Researcher: What surface does this nanobody cover on its target, a PqqD family protein from Rothia?

Modeller: A largely hydrophobic patch of helices, bordered by a strand and loops with acidic side chains. Every structure and binding effect here is computed, not measured.

Researcher: The target sequence is MEKQIDPLYLRAEHTAFVYETDLDDSQEGSDKLYLANLLTSELLVLEGSGPVIWDLLDEPKTANTLMTQVAETFEVSVETVEGPVLSFLSSLENQGFVQH

The starting nanobody is EVQLQASGGGLVQAGGSLRLSCAASGRTIRYDALAWFRQAPGKEREFVTAISNLVGSKSYTDSVKGRFTISRDNAKNTVYLEMNSLKPEDTAVYYCATGRFIPDDLLRDEEEYDYWGQGTQVTVSS

A model of the two together, with the target as the first chain:
């Protein structure tokens, strides 16, 4: 019998990021997070739940671990976040901000 | 429990402007997808606009692009719809809606939204 290792998702190596409030502290309450891929010059702004999910990728995680942590953070079921988290990971991977 | 209260509707002449508000209570909308839908007399409810809960992108139905703007104010826990250059065909009851984890390709699908306001009437006369 073989063990199957789920792939780990992580932030792409050449990604810079900064919260809007770190650039301009007059923006109290802003939830914007600016991402840049330094190899491709791709730019992305995350808002809402996106920055929370990005923060959870401060260490590599399987998709299942990430879903569990997102569900715990927002006090909802894993079934509720499965689709959105997978879609988020796929989108960021396609744009060069996440890899596995 | 989440409650949404929509307001700001009324009677306005064609070419006019209105700002709709939708105040939420029971949880913060900071992490939610936020949308406006509308229902004209005798028609099915239709998508107007939404803000993604993941990347902050905004989506508009074609007939309102360039005239309507969705925004939110997290401090007031409120979502807005700025409506400019109003036309008689914009006459409808406008509903705000929220859902926390909606995939971006389903933002136009009303069945994805968990909580709905009671609606506010917008009437545009010619």
């Amino acid at each position: 019998m073989e063990k199957q290792i789920d792939p780990l998702y992580l932030r792409a190596e050449h990604t810079a990021f900064v919260y809007e409030t770190d650039l301009d502290d007059s923006q109290e309450g802003s939830d914007k997070l600016y991402l840049a891929n330094l190899l491709t010059s791709e730019l992305l702004v995350l808002e809402g739940s996106g920055p929370v999910i990005w923060d959870l990728l401060d260490e590599p995680k399987t998709a299942n671990t990430l879903m569990t942590q997102v569900a715990e953070t927002f006090e909802v079921s894993v079934e509720t976040v499965e689709g959105p988290v997978l879609s988020f990971l796929s989108s960021l991977e396609n744009q060069g901000f996440v890899q596995h | 429990e989440v409650q949404l209260q929509a307001s700001g509707g009324g009677l306005v002449q064609a070419g006019g402007s209105l700002r709709l508000s939708c105040a939420a209570s029971g949880r913060t909308i900071r992490y939610d997808a936020l949308a406006w839908f509308r229902q004209a007399p005798g028609k099915e409810r239709e998508f107007v606009t939404a803000i993604s809960n993941l990347v902050g992108s905004k989506s508009y139905t074609d007939s309102v692009k360039g005239r309507f703007t969705i925004s939110r104010d997290n401090a007031k826990n409120t979502v807005y719809l700025e409506m400019n250059s109003l036309k008689p065909e914009d006459t409808a009851v406008y509903y705000c809606a929220t859902g926390r984890f909606i995939p971006d390709d389903l933002l136009r699908d009303e069945e994805e939204y968990d909580y709905w306001g009671q609606g506010t009437q917008v009437t545009v006369s010619s």

Numbering runs sequentially along each chain, without an antibody scheme. Each candidate is compared with the template, the best design so far. What about L54I with F101L? The binder's Leu54, in CDR2, rests on target Phe88, while Phe101, in CDR3, sits among target Ser49, Val70, Phe74, Val81 and Pro84.

Modeller: That candidate scores below the template and has no reliable pose. Leucine may underfill the space around the ring, but the two swaps can't be separated.

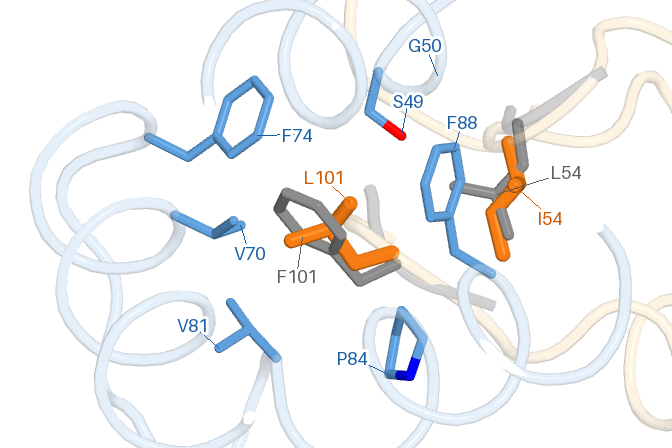
F101L and L54I near target Phe74, Pro84 and Phe88, with old side chains gray, new ones orange and target residues blue. Here and below, any dashes link polar atoms that lie close in one sampled model; some don't hold up in repeat predictions, and the text doesn't count them.

Researcher: And Y31L with G56H? Tyr31, in CDR1, lies against target Gly48 and Phe74, and its backbone hydrogen-bonds to Ser49. Gly56, in CDR2, grazes target Glu47.

Modeller: Computed binding is about level, so the template stays. The placement is too uncertain to say whether leucine replaces the tyrosine's contacts.

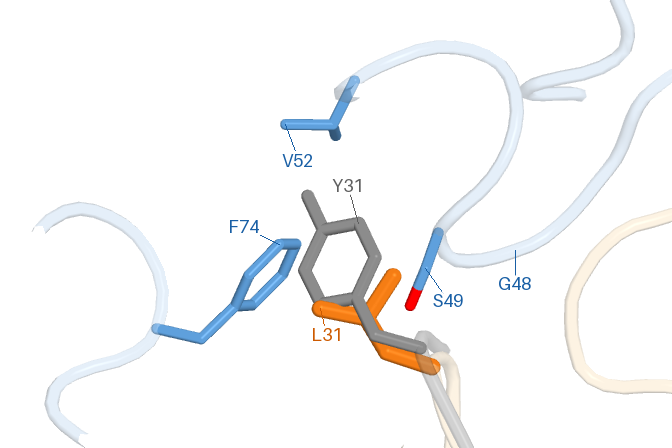
Y31L with target Gly48, Ser49, Val52 and Phe74.

Researcher: What if L54H and F101E replace the side chains facing target Phe88 and the Val70, Phe74 and Val81 cluster?

Modeller: The pair is expected to hurt, and no dependable pose emerges. Both add polarity against oily surfaces, and burying glutamate's charge would probably be costly.

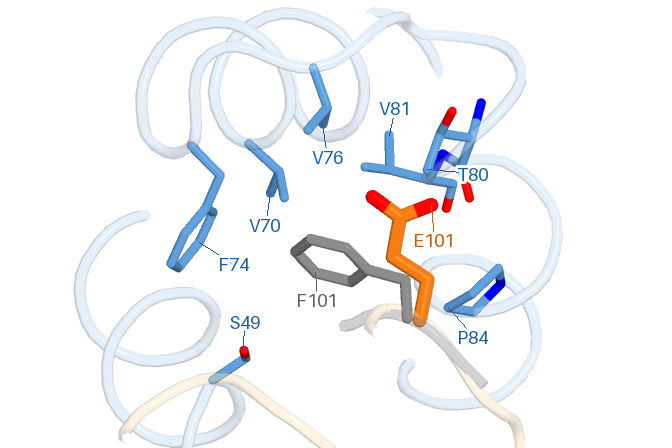
F101E laid onto the earlier pose, with target Val70, Phe74, Val81 and Pro84.

Researcher: How about Y31N with P103D? Tyr31 covers target Gly48 and Phe74, and Pro103, in CDR3, leans on target Pro84.

Modeller: Computed binding goes down, with the binder's position unresolved. Small polar groups may cover these nonpolar spots poorly, though either swap could be responsible.

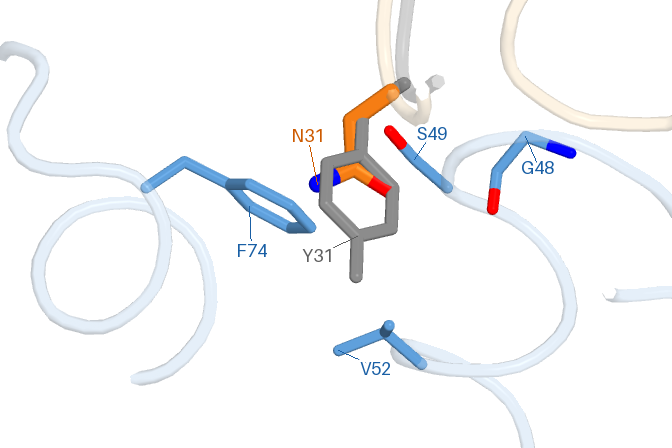
Y31N with target Gly48, Ser49 and Phe74.

Researcher: Take F101R alone, replacing the ring that meets target Val70, Phe74, Val81 and Pro84.

Modeller: It scores below the template. No pose is trustworthy, but I infer that this hydrophobic cluster suits a ring better than a flexible, charged chain.

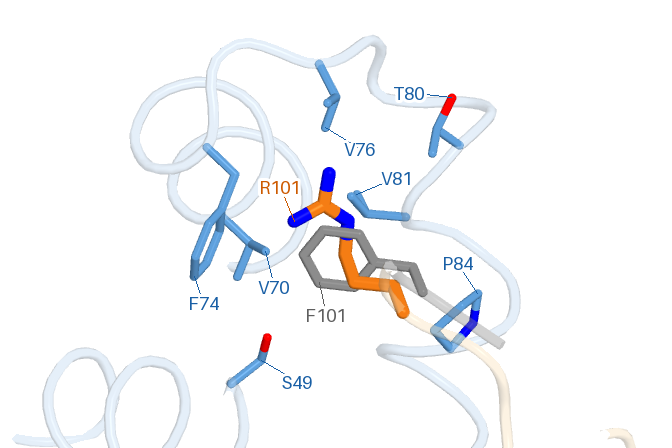
F101R laid onto the earlier pose, with target Val70, Phe74, Val81 and Pro84.

Researcher: What does L54G do, removing the side chain that touches target Phe88?

Modeller: It is expected to hurt, and the complex is poorly defined. Glycine presumably leaves Phe88 uncovered and may loosen CDR2.

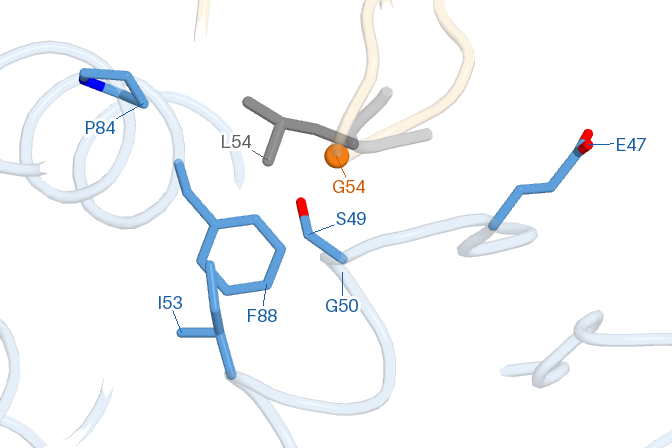
L54G with target Ile53, Pro84 and Phe88.

Researcher: And R30K with I102V? Arg30, in CDR1, touches target Asp31 and hydrogen-bonds to the backbone of Gly29. Ile102, in CDR3, only brushes target Pro84.

Modeller: Computed binding is essentially unchanged, and the template stands. Lys30 still meets Asp31 but lacks the hydrogen bond, while Val102 brushes Pro84 as before. These edge positions seem to tolerate conservative swaps.

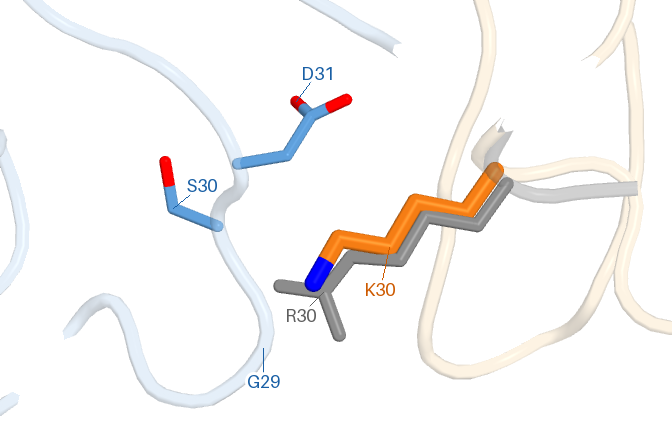
R30K with target Gly29, Ser30 and Asp31.

Researcher: What about F101N, at the ring nestled between target Phe74, Val81 and Pro84?

Modeller: Computed binding goes down, without a credible pose. Asparagine is neutral, so charge alone can't explain the losses here. The site probably needs a large nonpolar surface.

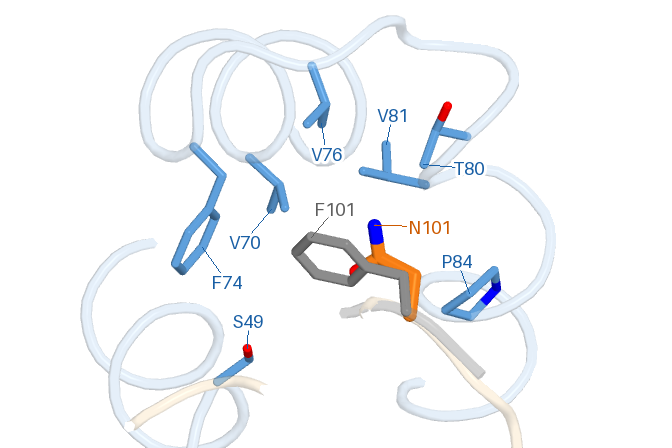
F101N laid onto the earlier pose, with target Val70, Phe74, Val81 and Pro84.

Researcher: How does L54F with V55M fare? Leu54 contacts target Phe88, and Val55, also in CDR2, contacts Leu46 on the target's strand.

Modeller: It scores far above the template and takes its place. Phe54 packs against target Ser49, Gly50, Ile53, Pro84 and Phe88, with backbone hydrogen bonds to Glu47 and Gly50. Met55 spans target Leu44, Leu46 and Phe88. The binder's Arg30 trades its Gly29 bond for a salt bridge to Asp31, and Tyr31 now packs against target Ser49. The larger side chains probably fill the space around Phe88 better, though neither earns the credit alone.

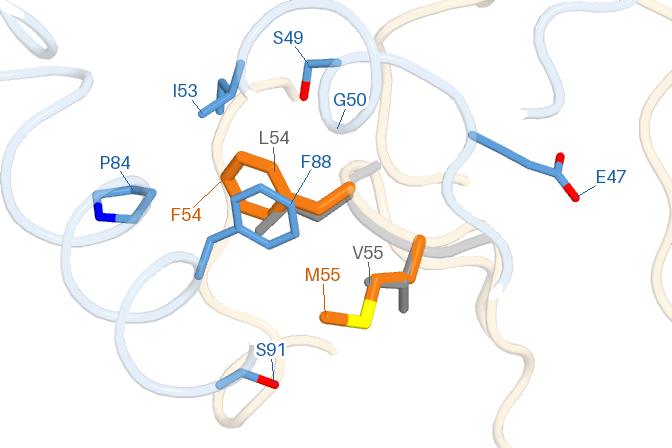
L54F and V55M with target Gly50, Ile53, Pro84 and Phe88.

Researcher: From that template, what about N53R with G56S? The backbone of Asn53, in CDR2, hydrogen-bonds to target Ser49, and Gly56 skims Glu47.

Modeller: Computed binding goes down sharply, and the pose becomes uncertain. Arginine might crowd the close approach to Ser49, or the loop may need glycine's flexibility.

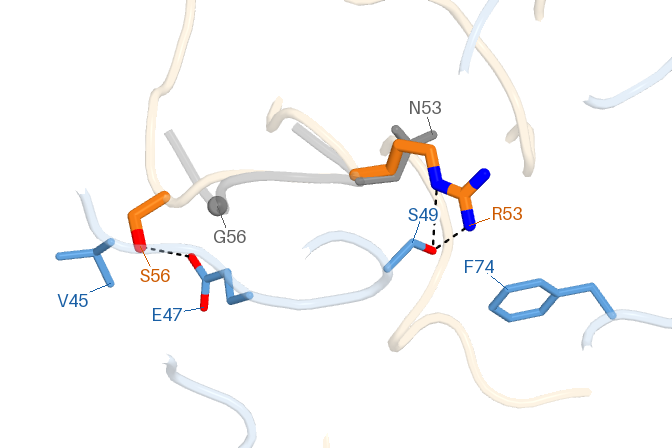
N53R and G56S with target Val45, Glu47 and Ser49.

Researcher: And Y31I alone? Tyr31 now rests on target Gly48, Ser49 and Phe74.

Modeller: It is expected to hurt a lot. Ile31 keeps Gly48 and Phe74 but loses Ser49, and the binder's framework Arg72 loses its salt bridge to target Asp31. Tyrosine's shape may matter here, although leucine, paired with G56H, made little difference in the starting design.

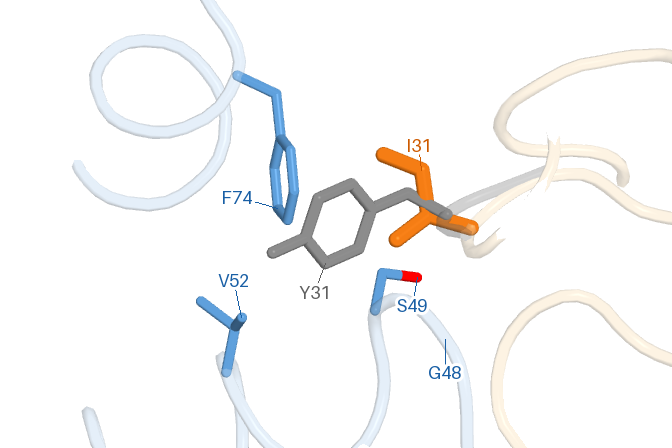
Y31I with target Gly48, Ser49 and Phe74.

Researcher: F54Y adds a hydroxyl to the ring lying against target Ser49, Gly50, Ile53, Pro84 and Phe88. What happens?

Modeller: The candidate scores below the template. Tyr54 keeps the backbone hydrogen bonds and most of the packing, but loses Pro84. The hydroxyl probably fits badly in this nonpolar space and shifts the ring.

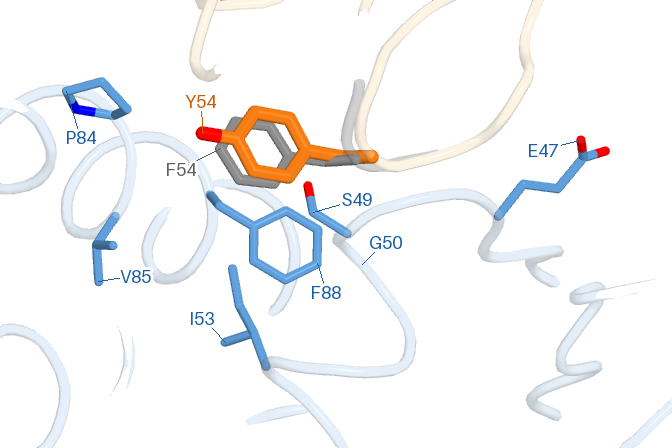
F54Y with target Ile53, Pro84, Val85 and Phe88.

Researcher: What about Y31S, shrinking the side chain over target Gly48, Ser49 and Phe74?

Modeller: Computed binding goes down steeply. Ser31 touches only Phe74, and binder Arg72 again loses its bridge to target Asp31. Serine seems too small to cover this patch.

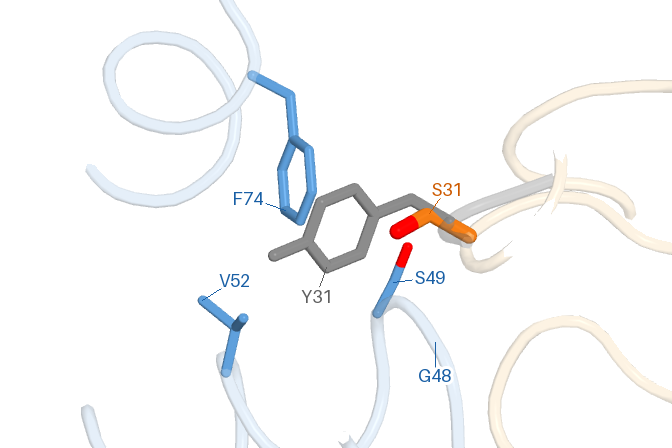
Y31S with target Gly48, Ser49 and Phe74.

Researcher: And M55K with L106R? Met55 lies across target Leu44, Leu46 and Phe88, while Leu106, in CDR3, has no lasting target contact.

Modeller: Together they are expected to help, and this becomes the template. Lys55 packs against Leu44 and Phe88, hydrogen-bonds to target Gln95 and makes a backbone bond with Glu47, while Phe54 stops packing on Gly50. Lysine's long stem may stand in for methionine while its tip reaches a polar partner. Arg106 makes no steady contact, but added positive charge could suit this acidic target, so the credit is unresolved.

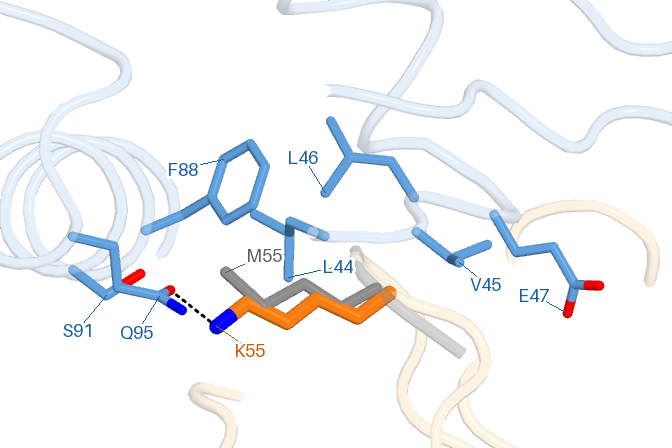
M55K with target Leu44, Glu47, Phe88 and Gln95.

Researcher: What does P103Y do, where the proline touches just target Pro84?

Modeller: Computed binding goes up, and the swap is carried forward. Tyr103 lies along target Gly83, Pro84 and Ser87. Glycine leaves the helix face open, which probably lets a flat ring settle there. The gain comes despite binder Arg30 losing its salt bridge to Asp31.

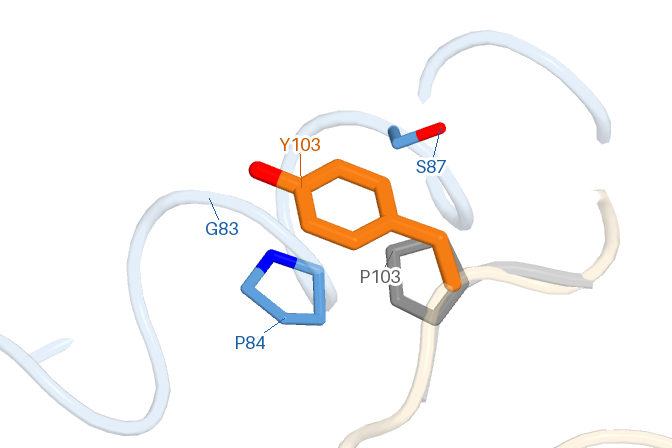
P103Y with target Gly83, Pro84 and Ser87.

Researcher: How about Y31W with G56R? In this template Tyr31 meets target Gly48, Ser49, Val52 and Phe74, and Gly56 hardly touches Glu47.

Modeller: It scores far below the template. Trp31 loses Ser49. Arg56 packs against target Val45 and Glu47 and bonds to Val45's backbone, but Phe54 loses its backbone bond to target Gly50. Either bulky newcomer may push CDR2 out of position, outweighing the added contacts.

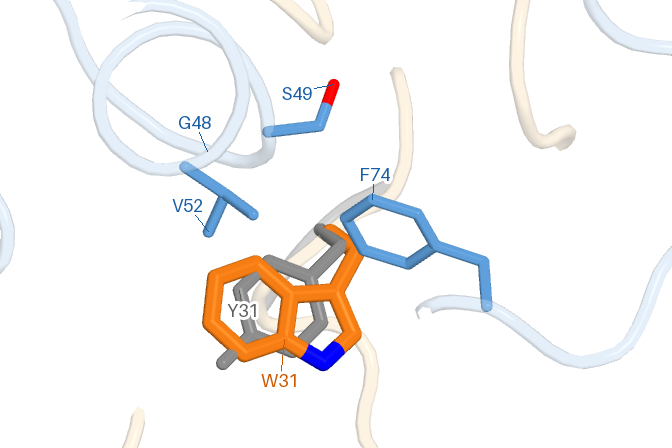
Y31W with target Gly48, Ser49, Val52 and Phe74.

Researcher: And K55S with Y103T? Lys55 now lies on target Leu46 and Phe88, and Tyr103 on Gly83, Pro84 and Ser87.

Modeller: These swaps are expected to hurt. Ser55 merely grazes the strand and Glu47, and Thr103 only brushes Pro84 and Ser87. Tyr31 loses target Val52, and Phe54 loses target Val85. The binder's Arg30 and Arg72 both gain salt bridges to Asp31, which apparently can't make up for the lost packing.

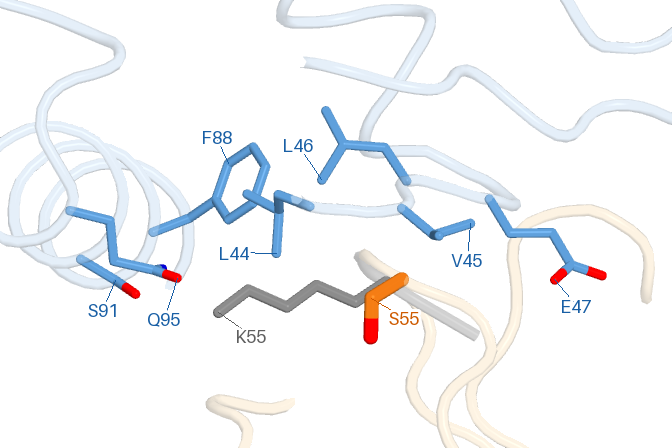
K55S with target Leu44, Leu46, Glu47 and Phe88.

Researcher: What about F54Y in this template, where Phe54 sits against target Ile53, Pro84, Val85 and Phe88 and bonds to Gly50's backbone?

Modeller: Computed binding goes down by a wide margin. Tyr54 loses Pro84 and Val85, and its backbone bond switches to Glu47. Losing Pro84 in both backgrounds suggests there is little room for a hydroxyl.

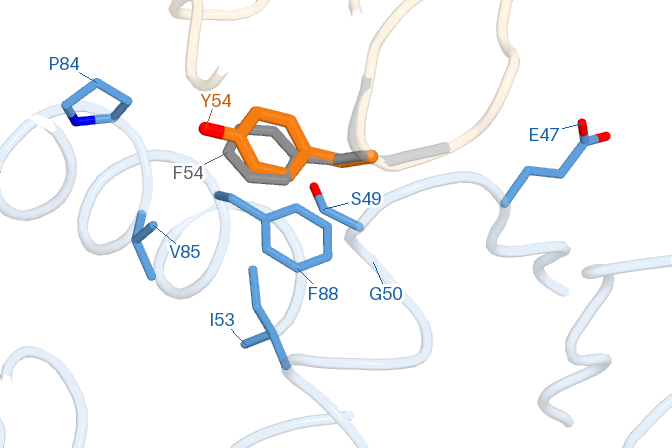
F54Y with target Gly50, Ile53, Pro84, Val85 and Phe88.

Researcher: And K55I with Y103P? Lys55 contacts target Leu46 and Phe88, and Tyr103 covers Gly83, Pro84 and Ser87.

Modeller: That scores far below the template. Ile55 only skims the strand, Glu47 and Phe88, Pro103 keeps just Pro84, and both Phe54 and Phe101 lose target Val85. Undoing the helpful P103Y probably contributes, and branched isoleucine may lack lysine's reach.

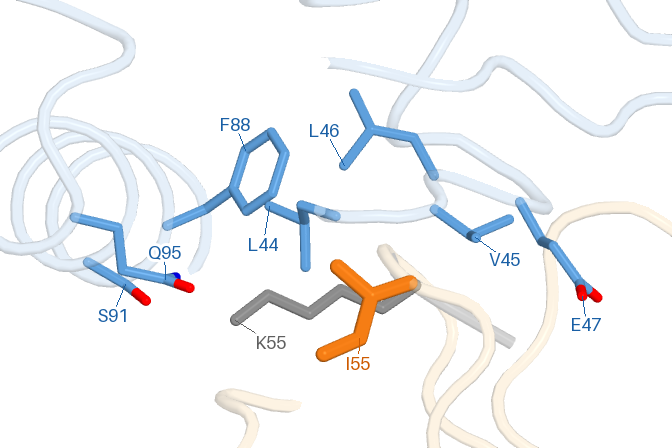
K55I with target Leu44, Leu46, Glu47 and Phe88.

Researcher: Which design comes out best overall?

Modeller: The one carrying L54F, V55K, P103Y and L106R. It scores far above the start, and its predicted interface is confident.

Its sequence is EVQLQASGGGLVQAGGSLRLSCAASGRTIRYDALAWFRQAPGKEREFVTAISNFKGSKSYTDSVKGRFTISRDNAKNTVYLEMNSLKPEDTAVYYCATGRFIYDDRLRDEEEYDYWGQGTQVTVSS

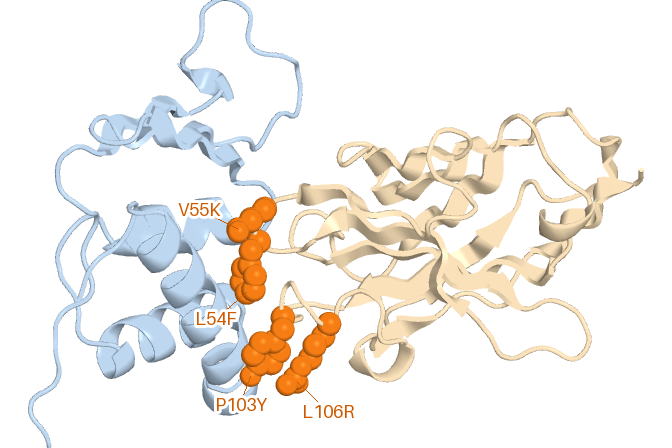
The final complex, with the target pale blue, the binder pale orange and side chains that differ from the start as orange spheres.

Researcher: So what does this target want from a binder?

Modeller: The predictions favor aromatic rings fitted to its helices. Phe54 covers target Ile53, Pro84, Val85 and Phe88, and Phe101 covers Val70, Phe74, Val81, Pro84 and Val85. Tyr31 lies over target Gly48, Ser49, Val52 and Phe74, and Tyr103 along Gly83, Pro84 and Ser87. Binder position 55 seems to need a long, unbranched chain, such as lysine or methionine, that reaches Phe88. Asn53 and Phe54 add backbone hydrogen bonds to target Ser49 and Gly50, and Arg72 pairs with target Glu47.

The predictions argue against small or polar replacements at binder positions 54 and 101, even an added hydroxyl at 54, and against isoleucine or serine at 31. Paired swaps also caution against bulk at 31 and 53, replacing Gly56, and short side chains at 55 and 103. Salt bridges to target Asp31 come and go without tracking the outcome, so close packing on the helices looks like the better priority.